# Mutational analysis of a minibinder designed against uracil phosphoribosyltransferase

The target is uracil phosphoribosyltransferase, a pyrimidine salvage enzyme that converts uracil to UMP.

Target sequence: MVLQLRVYVPEHPLVKHWLAVARDQNTPSVLFKTAMTELGRWLTYEAARQWLPTLETSVKTPLAECAATFIDPSVPIAVVPILRAGLALLEGAQSLLPLASTYHLGLARNEETLEVSCYLNKLPASFDPATRVLILEPMLATGGSISMAMAEITGRGVDPTLIRLISVVAAPPALQKLSQNYPSLNIYTAIIDEGLNSGGYIVPGLGDAGDRAFGTY

Starting minibinder, 64 residues: MKEVLKVADNVRILRKENGFLARILHDDGSKAYFVLLHPEGEPFDDALKARLRAQAAAIAEAEQ

Predicted starting complex, target first:
């Protein structure tokens, strides 16, 4: 079995386009939010490819019976936005996953201790083992928040191979941390950037995704 | 990220801030990246290069 962290960067003009809009410092908040919604949609599309559970059956068209593939409604799907920035990807993800339950996870880093704490946790006490989980986290910088989210989700019985993470920009420090602890996680990101600046921001990045999406400059 | 080793036409090793990635280019143009394992602080010498190439080759074989 593959024991190395896998990170996909989709080769798609729509992903590249909305990433460019999100990166541009002159993009106003309304258009930035639009870009994040579109990125959420198309990254979810890519992440779903071999992740969504299907069932094979037949349908009757007006002209004939034919084979058909449906998304299996008996298998639970969960979307976990990591607040606040993950909310910017949520609308797009939900547009493709209308049957999914949404479980918000609020995480904050203490600036003095650098510890990540959870101030909101809507995850159920346990998950059905077959549950597919999609985590939304636009910025994978140091990996602290996503590492806590993975511990919370896997601790509730989710198979790590059924977890998908979508992000907009990912930095190598986060990927290194995740590779040590969650090598079976599949990540879909619009880009892998060079690294972090001295303040812990991803470079070239796109700034603070939460502030830009929600107007809290 | 800087390409530092070629394993095959479609398999390259890139150096990142804290380590190395194998990049696999698929026929449809998509790219998959795999974090390569190595001891922290190890010099980029022939022994490390061989270890990185071996990991990347094994990953590429498994991806077929």
């Amino acid at each position: 079995m593959v024991l190395q962290l896998r990170v996909y960067v989709p080769e798609h003009p729509l992903v590249k386009h909305w990433l460019a809009v999100a990166r541009d410092q002159n993009t106003p908040s309304v258009l930035f939010k639009t870009a994040m919604t579109e990125l959420g949609r198309w990254l979810t599309y890519e992440a779903a490819r071999q992740w969504l559970p299907t069932l094979e059956t037949s349908v009757k068209t007006p002209l004939a019976e034919c084979a058909a593939t449906f998304i299996d409604p008996s298998v639970p799907i969960a979307v976990v936005p990591i607040l606040r920035a993950g909310l910017a990807l949520l609308e797009g993800a939900q547009s493709l996953l209308p049957l999914a339950s949404t479980y918000h996870l609020g995480l904050a880093r203490n600036e003095e201790t650098l510890e990540v704490s959870c101030y909101l946790n809507k995850l159920p006490a346990s998950f059905d083992p077959a549950t597919r989980v999609l985590i939304l986290e636009p910025m994978l910088a140091t990996g602290g928040s996503i590492s806590m989210a993975m511990a919370e989700i896997t601790g509730r019985g989710v198979d790590p191979t059924l977890i998908r993470l979508i992000s907009v920009v990912a930095a190598p420090p986060a990927l290194q941390k995740l590779s040590q602890n969650y090598p079976s996680l599949n990540i879909y990101t619009a880009i892998i950037d060079e690294g972090l600046n001295s303040g812990g921001y991803i470079v070239p990045g796109l700034g603070d995704a939460g502030d830009r999406a929600f107007g809290t400059y | 990220m800087k390409e530092v080793l070629k394993v095959a036409d479609n398999v390259r090793i890139l150096r990142k801030e804290n380590g190395f990635l194998a990049r696999i280019l698929h026929d449809d143009g998509s790219k998959a990246y795999f974090v390569l394992l190595h001891p922290e602080g190890e010099p980029f010498d022939d022994a490390l290069k061989a270890r990185l190439r071996a990991q990347a080759a094994a990953i590429a074989e498994a991806e077929q």

The site on the target comprises an N-terminal strand (Arg6 to Val9) with its flanking loops, a helical patch (Pro172, Pro173, Leu175, Gln176 and Ser179), and the segment from Ile192 to Glu194.

All structures and effects on binding described here are computed predictions, not laboratory measurements. Each variant is built from and compared with the best design so far, called the reference.

## 1. p.Ser30Arg

Predicted affinity is essentially unchanged by p.Ser30Arg. The mutation puts a long, positively charged side chain in the binder's fourth strand, but neither design can be placed reliably on the target. The starting design remains the reference.

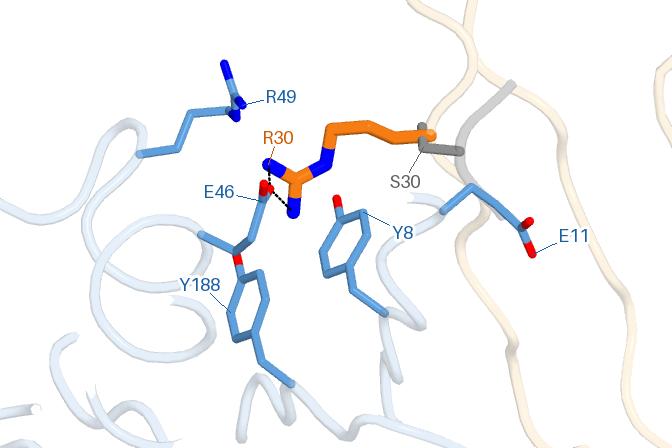
The p.Ser30Arg site (old side chain gray, new one orange), with target Tyr8, Glu11, Glu46, Arg49 and Tyr188 in blue. Each close-up shows one of several predicted models, with close polar atoms joined by dashes; the text counts only contacts that most of the models share.

## 2. p.Met1Gly + p.Lys16Leu

With p.Met1Gly + p.Lys16Leu, predicted affinity stays about the same. The binder loses its N-terminal side chain and a charge in its second strand, and its placement is still too uncertain to assign contacts. Neither mutation is kept.

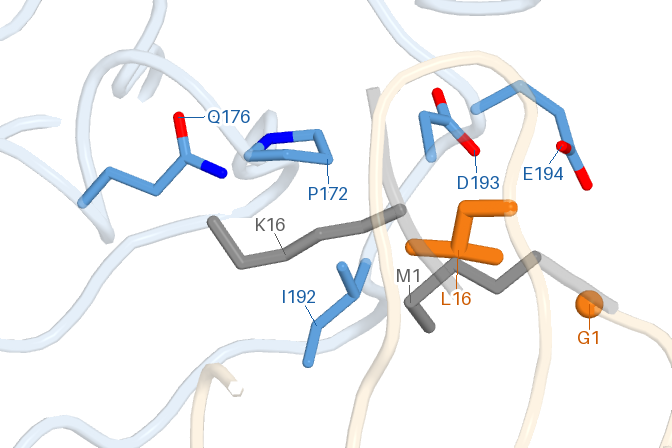
Mutations p.Met1Gly + p.Lys16Leu with target Pro172, Gln176, Ile192, Asp193 and Glu194.

## 3. p.Asn18Ile + p.Phe34Ile

The pair p.Asn18Ile + p.Phe34Ile lowers predicted affinity and is discarded. Isoleucine replaces a polar loop residue and an aromatic fourth-strand residue of the binder. Without a dependable model of either complex, contacts cannot explain the decline.

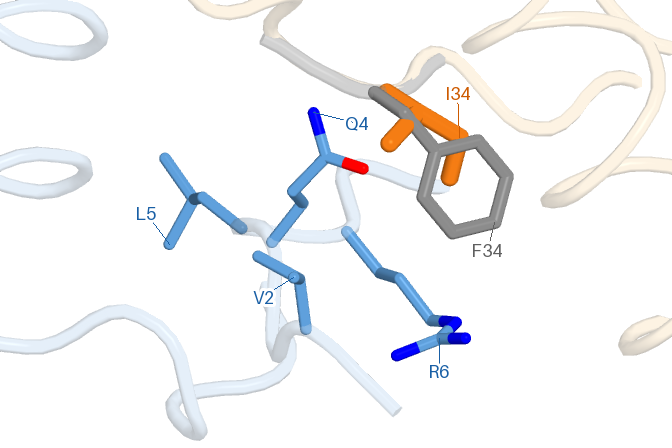
Mutation p.Phe34Ile with target Val2, Gln4, Leu5 and Arg6.

## 4. p.Ala32Ser

Predicted affinity is higher with p.Ala32Ser. The binder now adopts a credible position, in which Ser32 of its fourth strand hydrogen bonds to target Arg6. The added hydroxyl offers a polar partner that alanine lacks and may help align this strand with the target's. This variant becomes the reference.

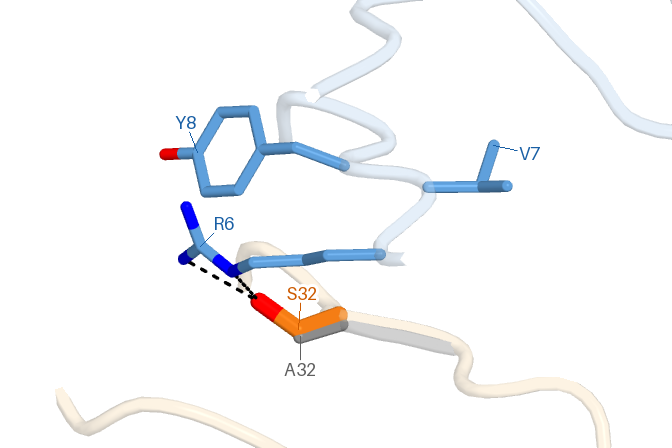
Mutation p.Ala32Ser with target Arg6, Val7 and Tyr8.

## 5. p.Tyr33Met + p.Phe34Glu

For p.Tyr33Met + p.Phe34Glu, predicted affinity is far lower. In the reference, binder Tyr33 pairs its backbone with target Val7 and rests against target Val9 and Ile192, while binder Phe34 lies against target Gln4 and Arg6. The variant has no reliable placement and is rejected. Losing two adjacent aromatic rings probably strips the strand of much of its packing, although the mutations' shares cannot be separated here.

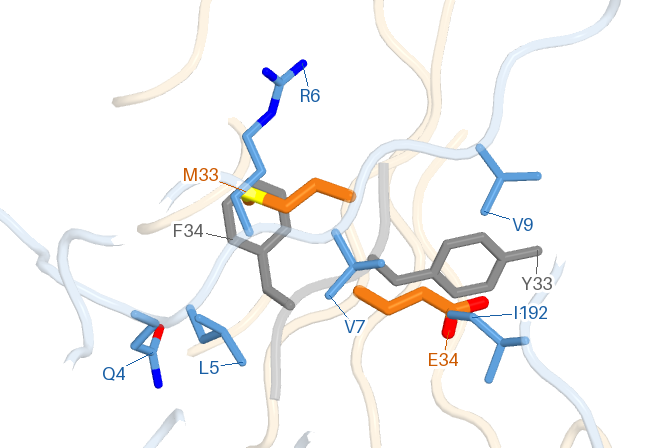
Variant p.Tyr33Met + p.Phe34Glu overlaid on the reference pose, with target Gln4, Leu5, Arg6, Val7, Val9 and Ile192.

## 6. p.Lys16Tyr + p.Glu63Asp

For p.Lys16Tyr + p.Glu63Asp, predicted affinity is far higher. Like the lysine before it, binder Tyr16 touches target Pro172 and hydrogen bonds to target Gln176, but it also packs against that glutamine. In the binder's helix, the shorter Asp63 preserves the salt bridge to target Arg6, and elsewhere binder Met1 gains contact with target Pro172. Broader packing on the helical patch is a plausible cause, though neither mutation is tested alone. Both are carried forward.

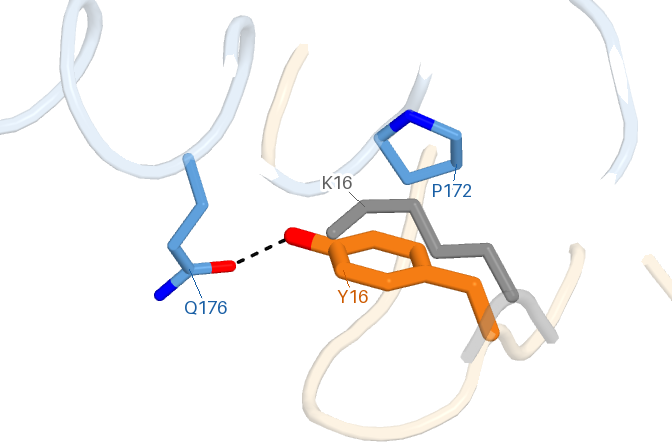
Mutation p.Lys16Tyr with target Pro172 and Gln176.

## 7. p.Ser32Thr + p.Leu37Ser

Combining p.Ser32Thr + p.Leu37Ser gives higher predicted affinity. Binder residue 32 trades its hydrogen bond to target Arg6 for packing against the same residue. In a binder loop, Leu37 only grazes target Gln4, and Ser37 makes no consistent contact. Threonine's preference for strands could help, as could removing a little-used hydrophobic side chain. Both mutations enter the reference.

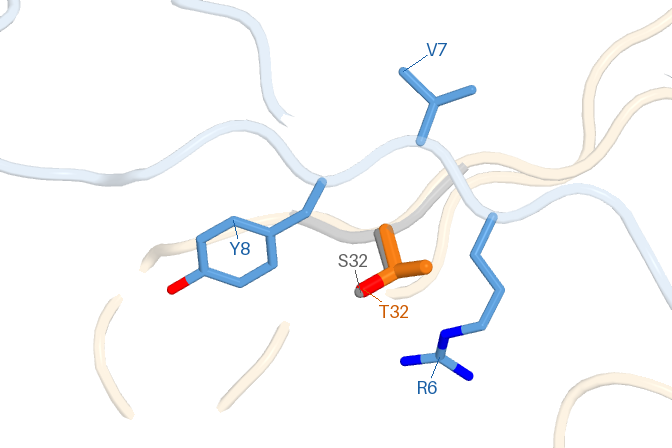
Mutation p.Ser32Thr with target Arg6, Val7 and Tyr8.

## 8. p.Ser30Asn + p.Phe34Tyr

Predicted affinity is lower with p.Ser30Asn + p.Phe34Tyr. Binder Asn30 retains serine's hydrogen bond to target Tyr8 and its packing against Tyr8 and Pro10, and adds a bond to the backbone of target Glu11. Binder Tyr34 reaches target Leu5 as well as Gln4 and Arg6. Binder Leu21 also meets target Ile192, and binder Lys31 forms a salt bridge with target Glu11. These added contacts leave the decline unexplained, and the pair is dropped.

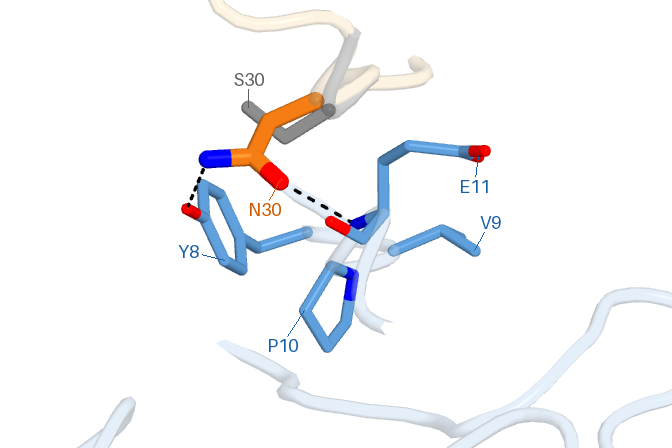
Mutation p.Ser30Asn with target Tyr8, Val9, Pro10 and Glu11.

## 9. p.Tyr16Trp

Mutation p.Tyr16Trp yields higher predicted affinity. In the reference, binder Tyr16 contacts target Pro172 and hydrogen bonds to target Gln176. Tryptophan gives up that bond but spans target Pro172, Pro173 and Gln176, while the backbone of binder Asn18 now bonds to the glutamine. The broad indole probably suits the adjacent proline rings, which pack well against aromatic faces. The mutation is retained.

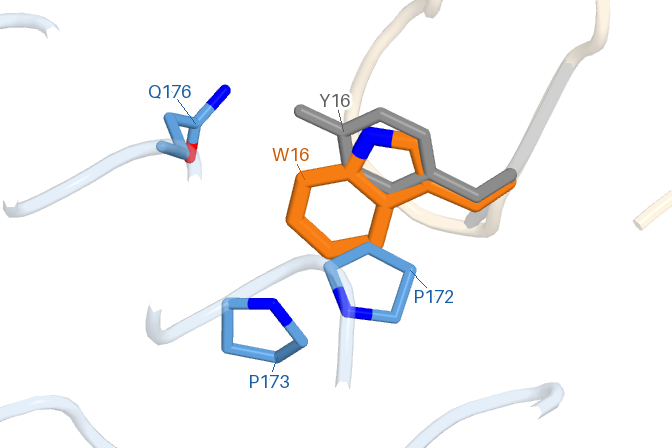
Mutation p.Tyr16Trp with target Pro172, Pro173 and Gln176.

## 10. p.Tyr33Val

Mutation p.Tyr33Val leaves predicted affinity about level. Binder Val33 keeps the backbone bond to target Val7 and the packing against target Ile192, but no longer reaches target Val9. Elsewhere, binder Thr32 gains a hydrogen bond to target Arg6, binder Phe34 and Ala62 touch target Leu5 and Met1 respectively, and the binder's own Met1 leaves target Ile192. The ring thus appears dispensable, but without a gain the reference keeps tyrosine.

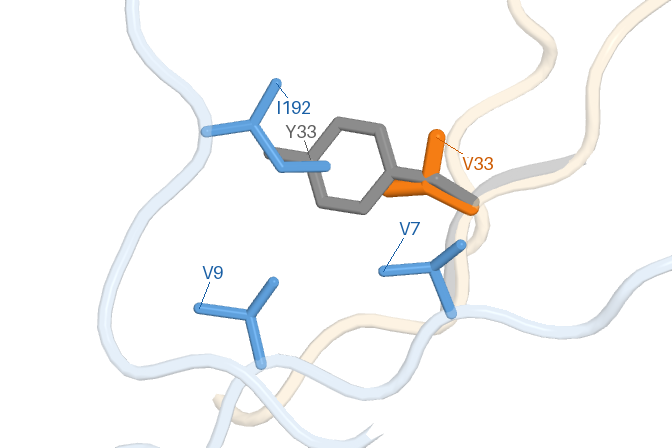
Mutation p.Tyr33Val with target Val7, Val9 and Ile192.

## 11. p.Met1His

With p.Met1His, predicted affinity is lower. Binder Met1 lies against target Pro172 and Ile192, and its backbone bonds to target Glu194. Histidine keeps only the Ile192 contact, adding packing against target Asp193 and a hydrogen bond to its backbone. A flexible, nonpolar chain seems better able to bridge the proline and isoleucine, and methionine stays.

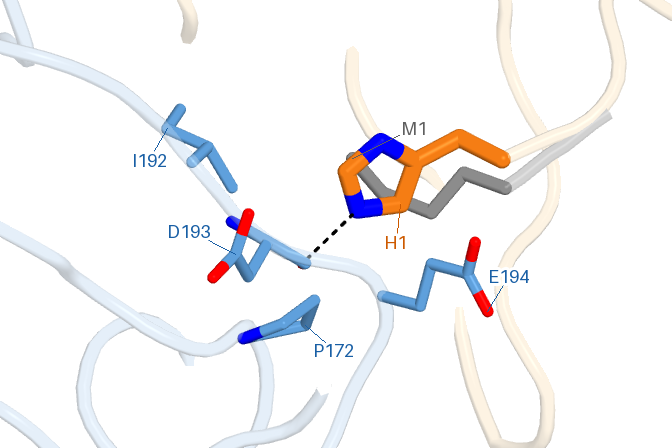
Mutation p.Met1His with target Pro172, Ile192, Asp193 and Glu194.

## 12. p.Trp16Met

Predicted affinity falls with p.Trp16Met. Binder Met16 still touches target Pro172 and Gln176 but misses Pro173, and binder Val35 loses contact with target Gln176. Hydrophobicity alone appears insufficient here, with a wide, rigid ring covering the patch more fully. The reference is unchanged.

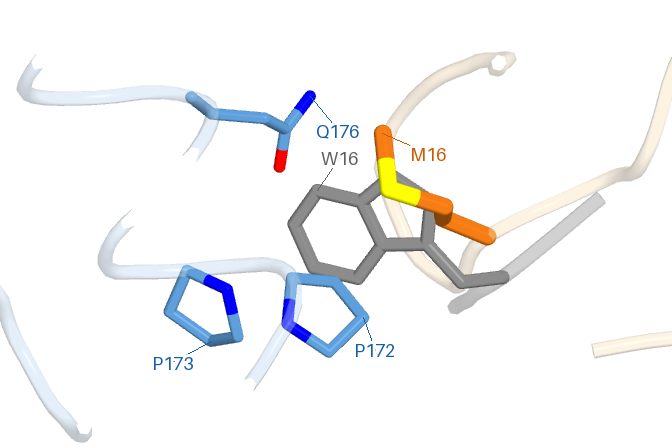
Mutation p.Trp16Met with target Pro172, Pro173 and Gln176.

## 13. p.Tyr33Ala

The p.Tyr33Ala variant has lower predicted affinity and is set aside. Binder Ala33 maintains the backbone bond to target Val7 but reaches neither Val9 nor Ile192. As with valine, binder Thr32 and Phe34 gain contacts with target Arg6 and Leu5, and binder Met1 loses target Ile192. Since valine is tolerated, the likely cost is the lost packing of residue 33 against that isoleucine, perhaps with a less stable binder strand.

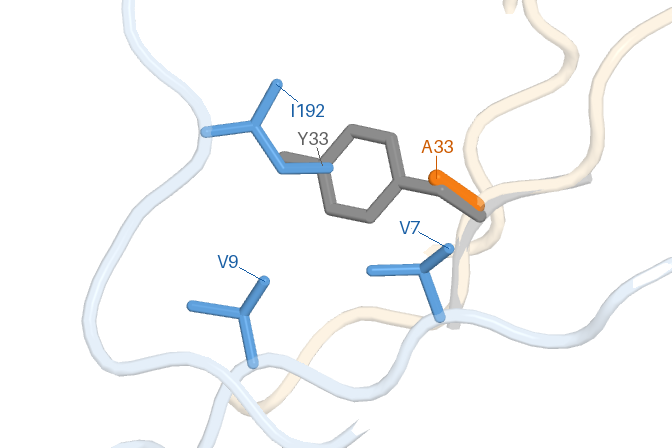
Mutation p.Tyr33Ala with target Val7, Val9 and Ile192.

## 14. p.Gly19Glu + p.Asp63Glu

Together, p.Gly19Glu + p.Asp63Glu lower predicted affinity. Gly19, in the binder's third strand, scarcely reaches target Gln176, whereas glutamate packs against it and hydrogen bonds to it. Binder Trp16, Asn18 and Val35 all lose their contacts with that glutamine, suggesting that the new side chain displaces them. Binder Glu63 keeps the salt bridge to target Arg6, although a cost from this reversion cannot be excluded. Neither mutation is adopted.

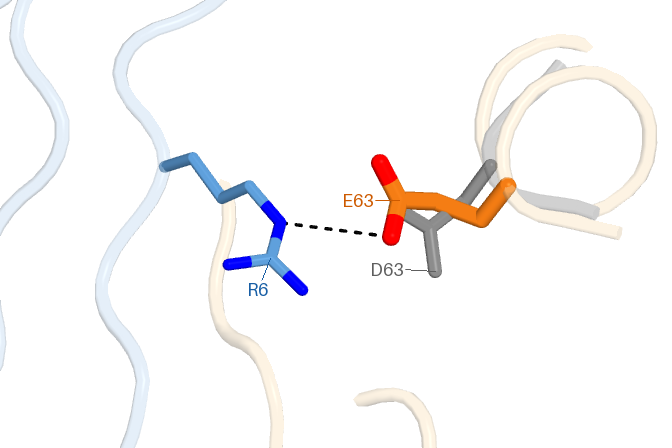
Mutation p.Asp63Glu with target Arg6.

## 15. p.Tyr33Met

On its own, p.Tyr33Met gives lower predicted affinity and is not kept. Binder Met33 preserves the backbone bond to target Val7 and the contact with target Ile192, but loses target Val9. Valine makes the same contacts without penalty, so these do not explain the difference. One possibility is that tyrosine and valine favor a strand conformation more than methionine or alanine do.

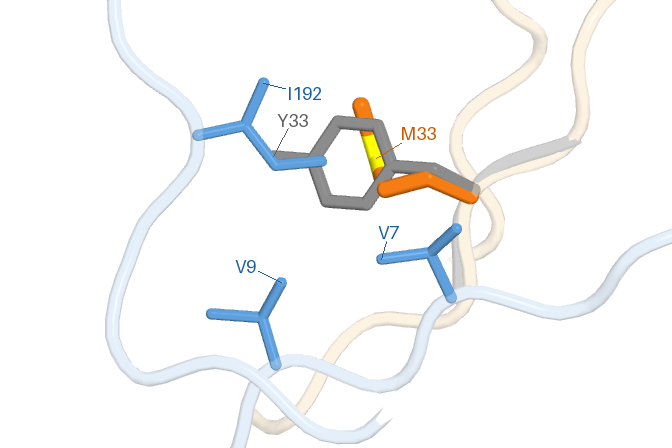
Mutation p.Tyr33Met with target Val7, Val9 and Ile192.

## 16. p.Lys31Trp

Predicted affinity is far lower with p.Lys31Trp. Binder residue 31 still pairs its backbone with target Val9, and the indole adds packing against target Val9 and Glu11. Binder Phe34 gains target Leu5, while binder Met1 loses target Pro172. The contacts do not readily explain so large a drop; added bulk may shift the binder, or the positive charge near target Glu11 may matter. Lysine is retained.

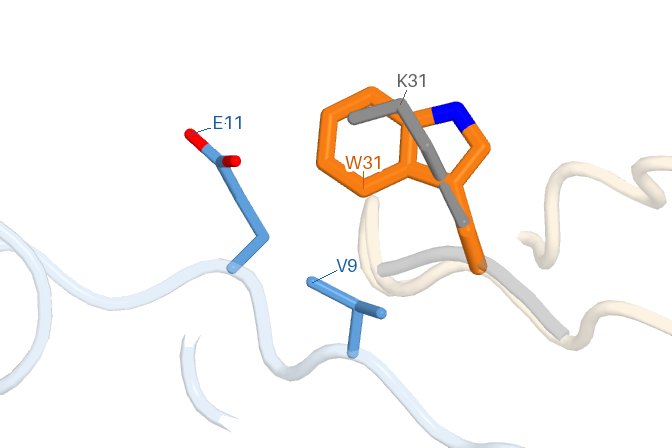
Mutation p.Lys31Trp with target Val9 and Glu11.

## Final design and target preferences

The best design is variant 9, which carries p.Lys16Trp + p.Ala32Thr + p.Leu37Ser + p.Glu63Asp relative to the start. Its predicted affinity is far higher than that of the starting design, and its interface is modelled with confidence.

Final sequence: MKEVLKVADNVRILRWENGFLARILHDDGSKTYFVLSHPEGEPFDDALKARLRAQAAAIAEADQ

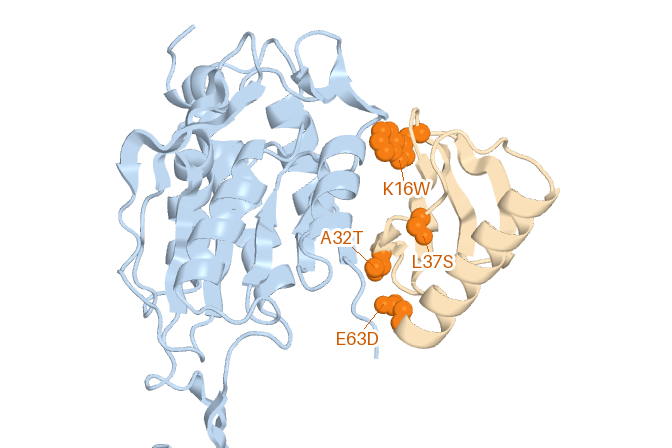
The final complex, with the target pale blue, the binder pale orange and side chains that differ from the start as orange spheres.

The predictions favor a binder strand that pairs with the target's N-terminal strand, here through backbone bonds from binder Lys31 and Tyr33 to target Val9 and Val7. Along this binder strand they favor a small hydroxyl-bearing residue at 32, and tyrosine or valine at 33 to reach target Ile192. Binder Ser30 and Phe34 complete the pairing surface, against target Tyr8 and Pro10 and target Gln4 and Arg6 respectively. From the binder's helix, Ile59 meets target Gln4 and the acidic Asp63 pairs with target Arg6.

At the helical patch, the predictions favor a large aromatic residue at binder position 16, over the two prolines, and methionine at position 1, between target Pro172 and Ile192. Binder Val35 covers target Leu175, Gln176 and Ser179, and glycine at binder position 19 appears to leave room for the contacts around that glutamine, including the backbone bond from binder Asn18.

In the binder, the predictions disfavor tryptophan at 31, alanine or methionine at 33, methionine at 16 and histidine at 1. Every variant replacing Phe34 also fares worse, though always alongside a second mutation. Extra contacts alone do not ensure higher predicted affinity.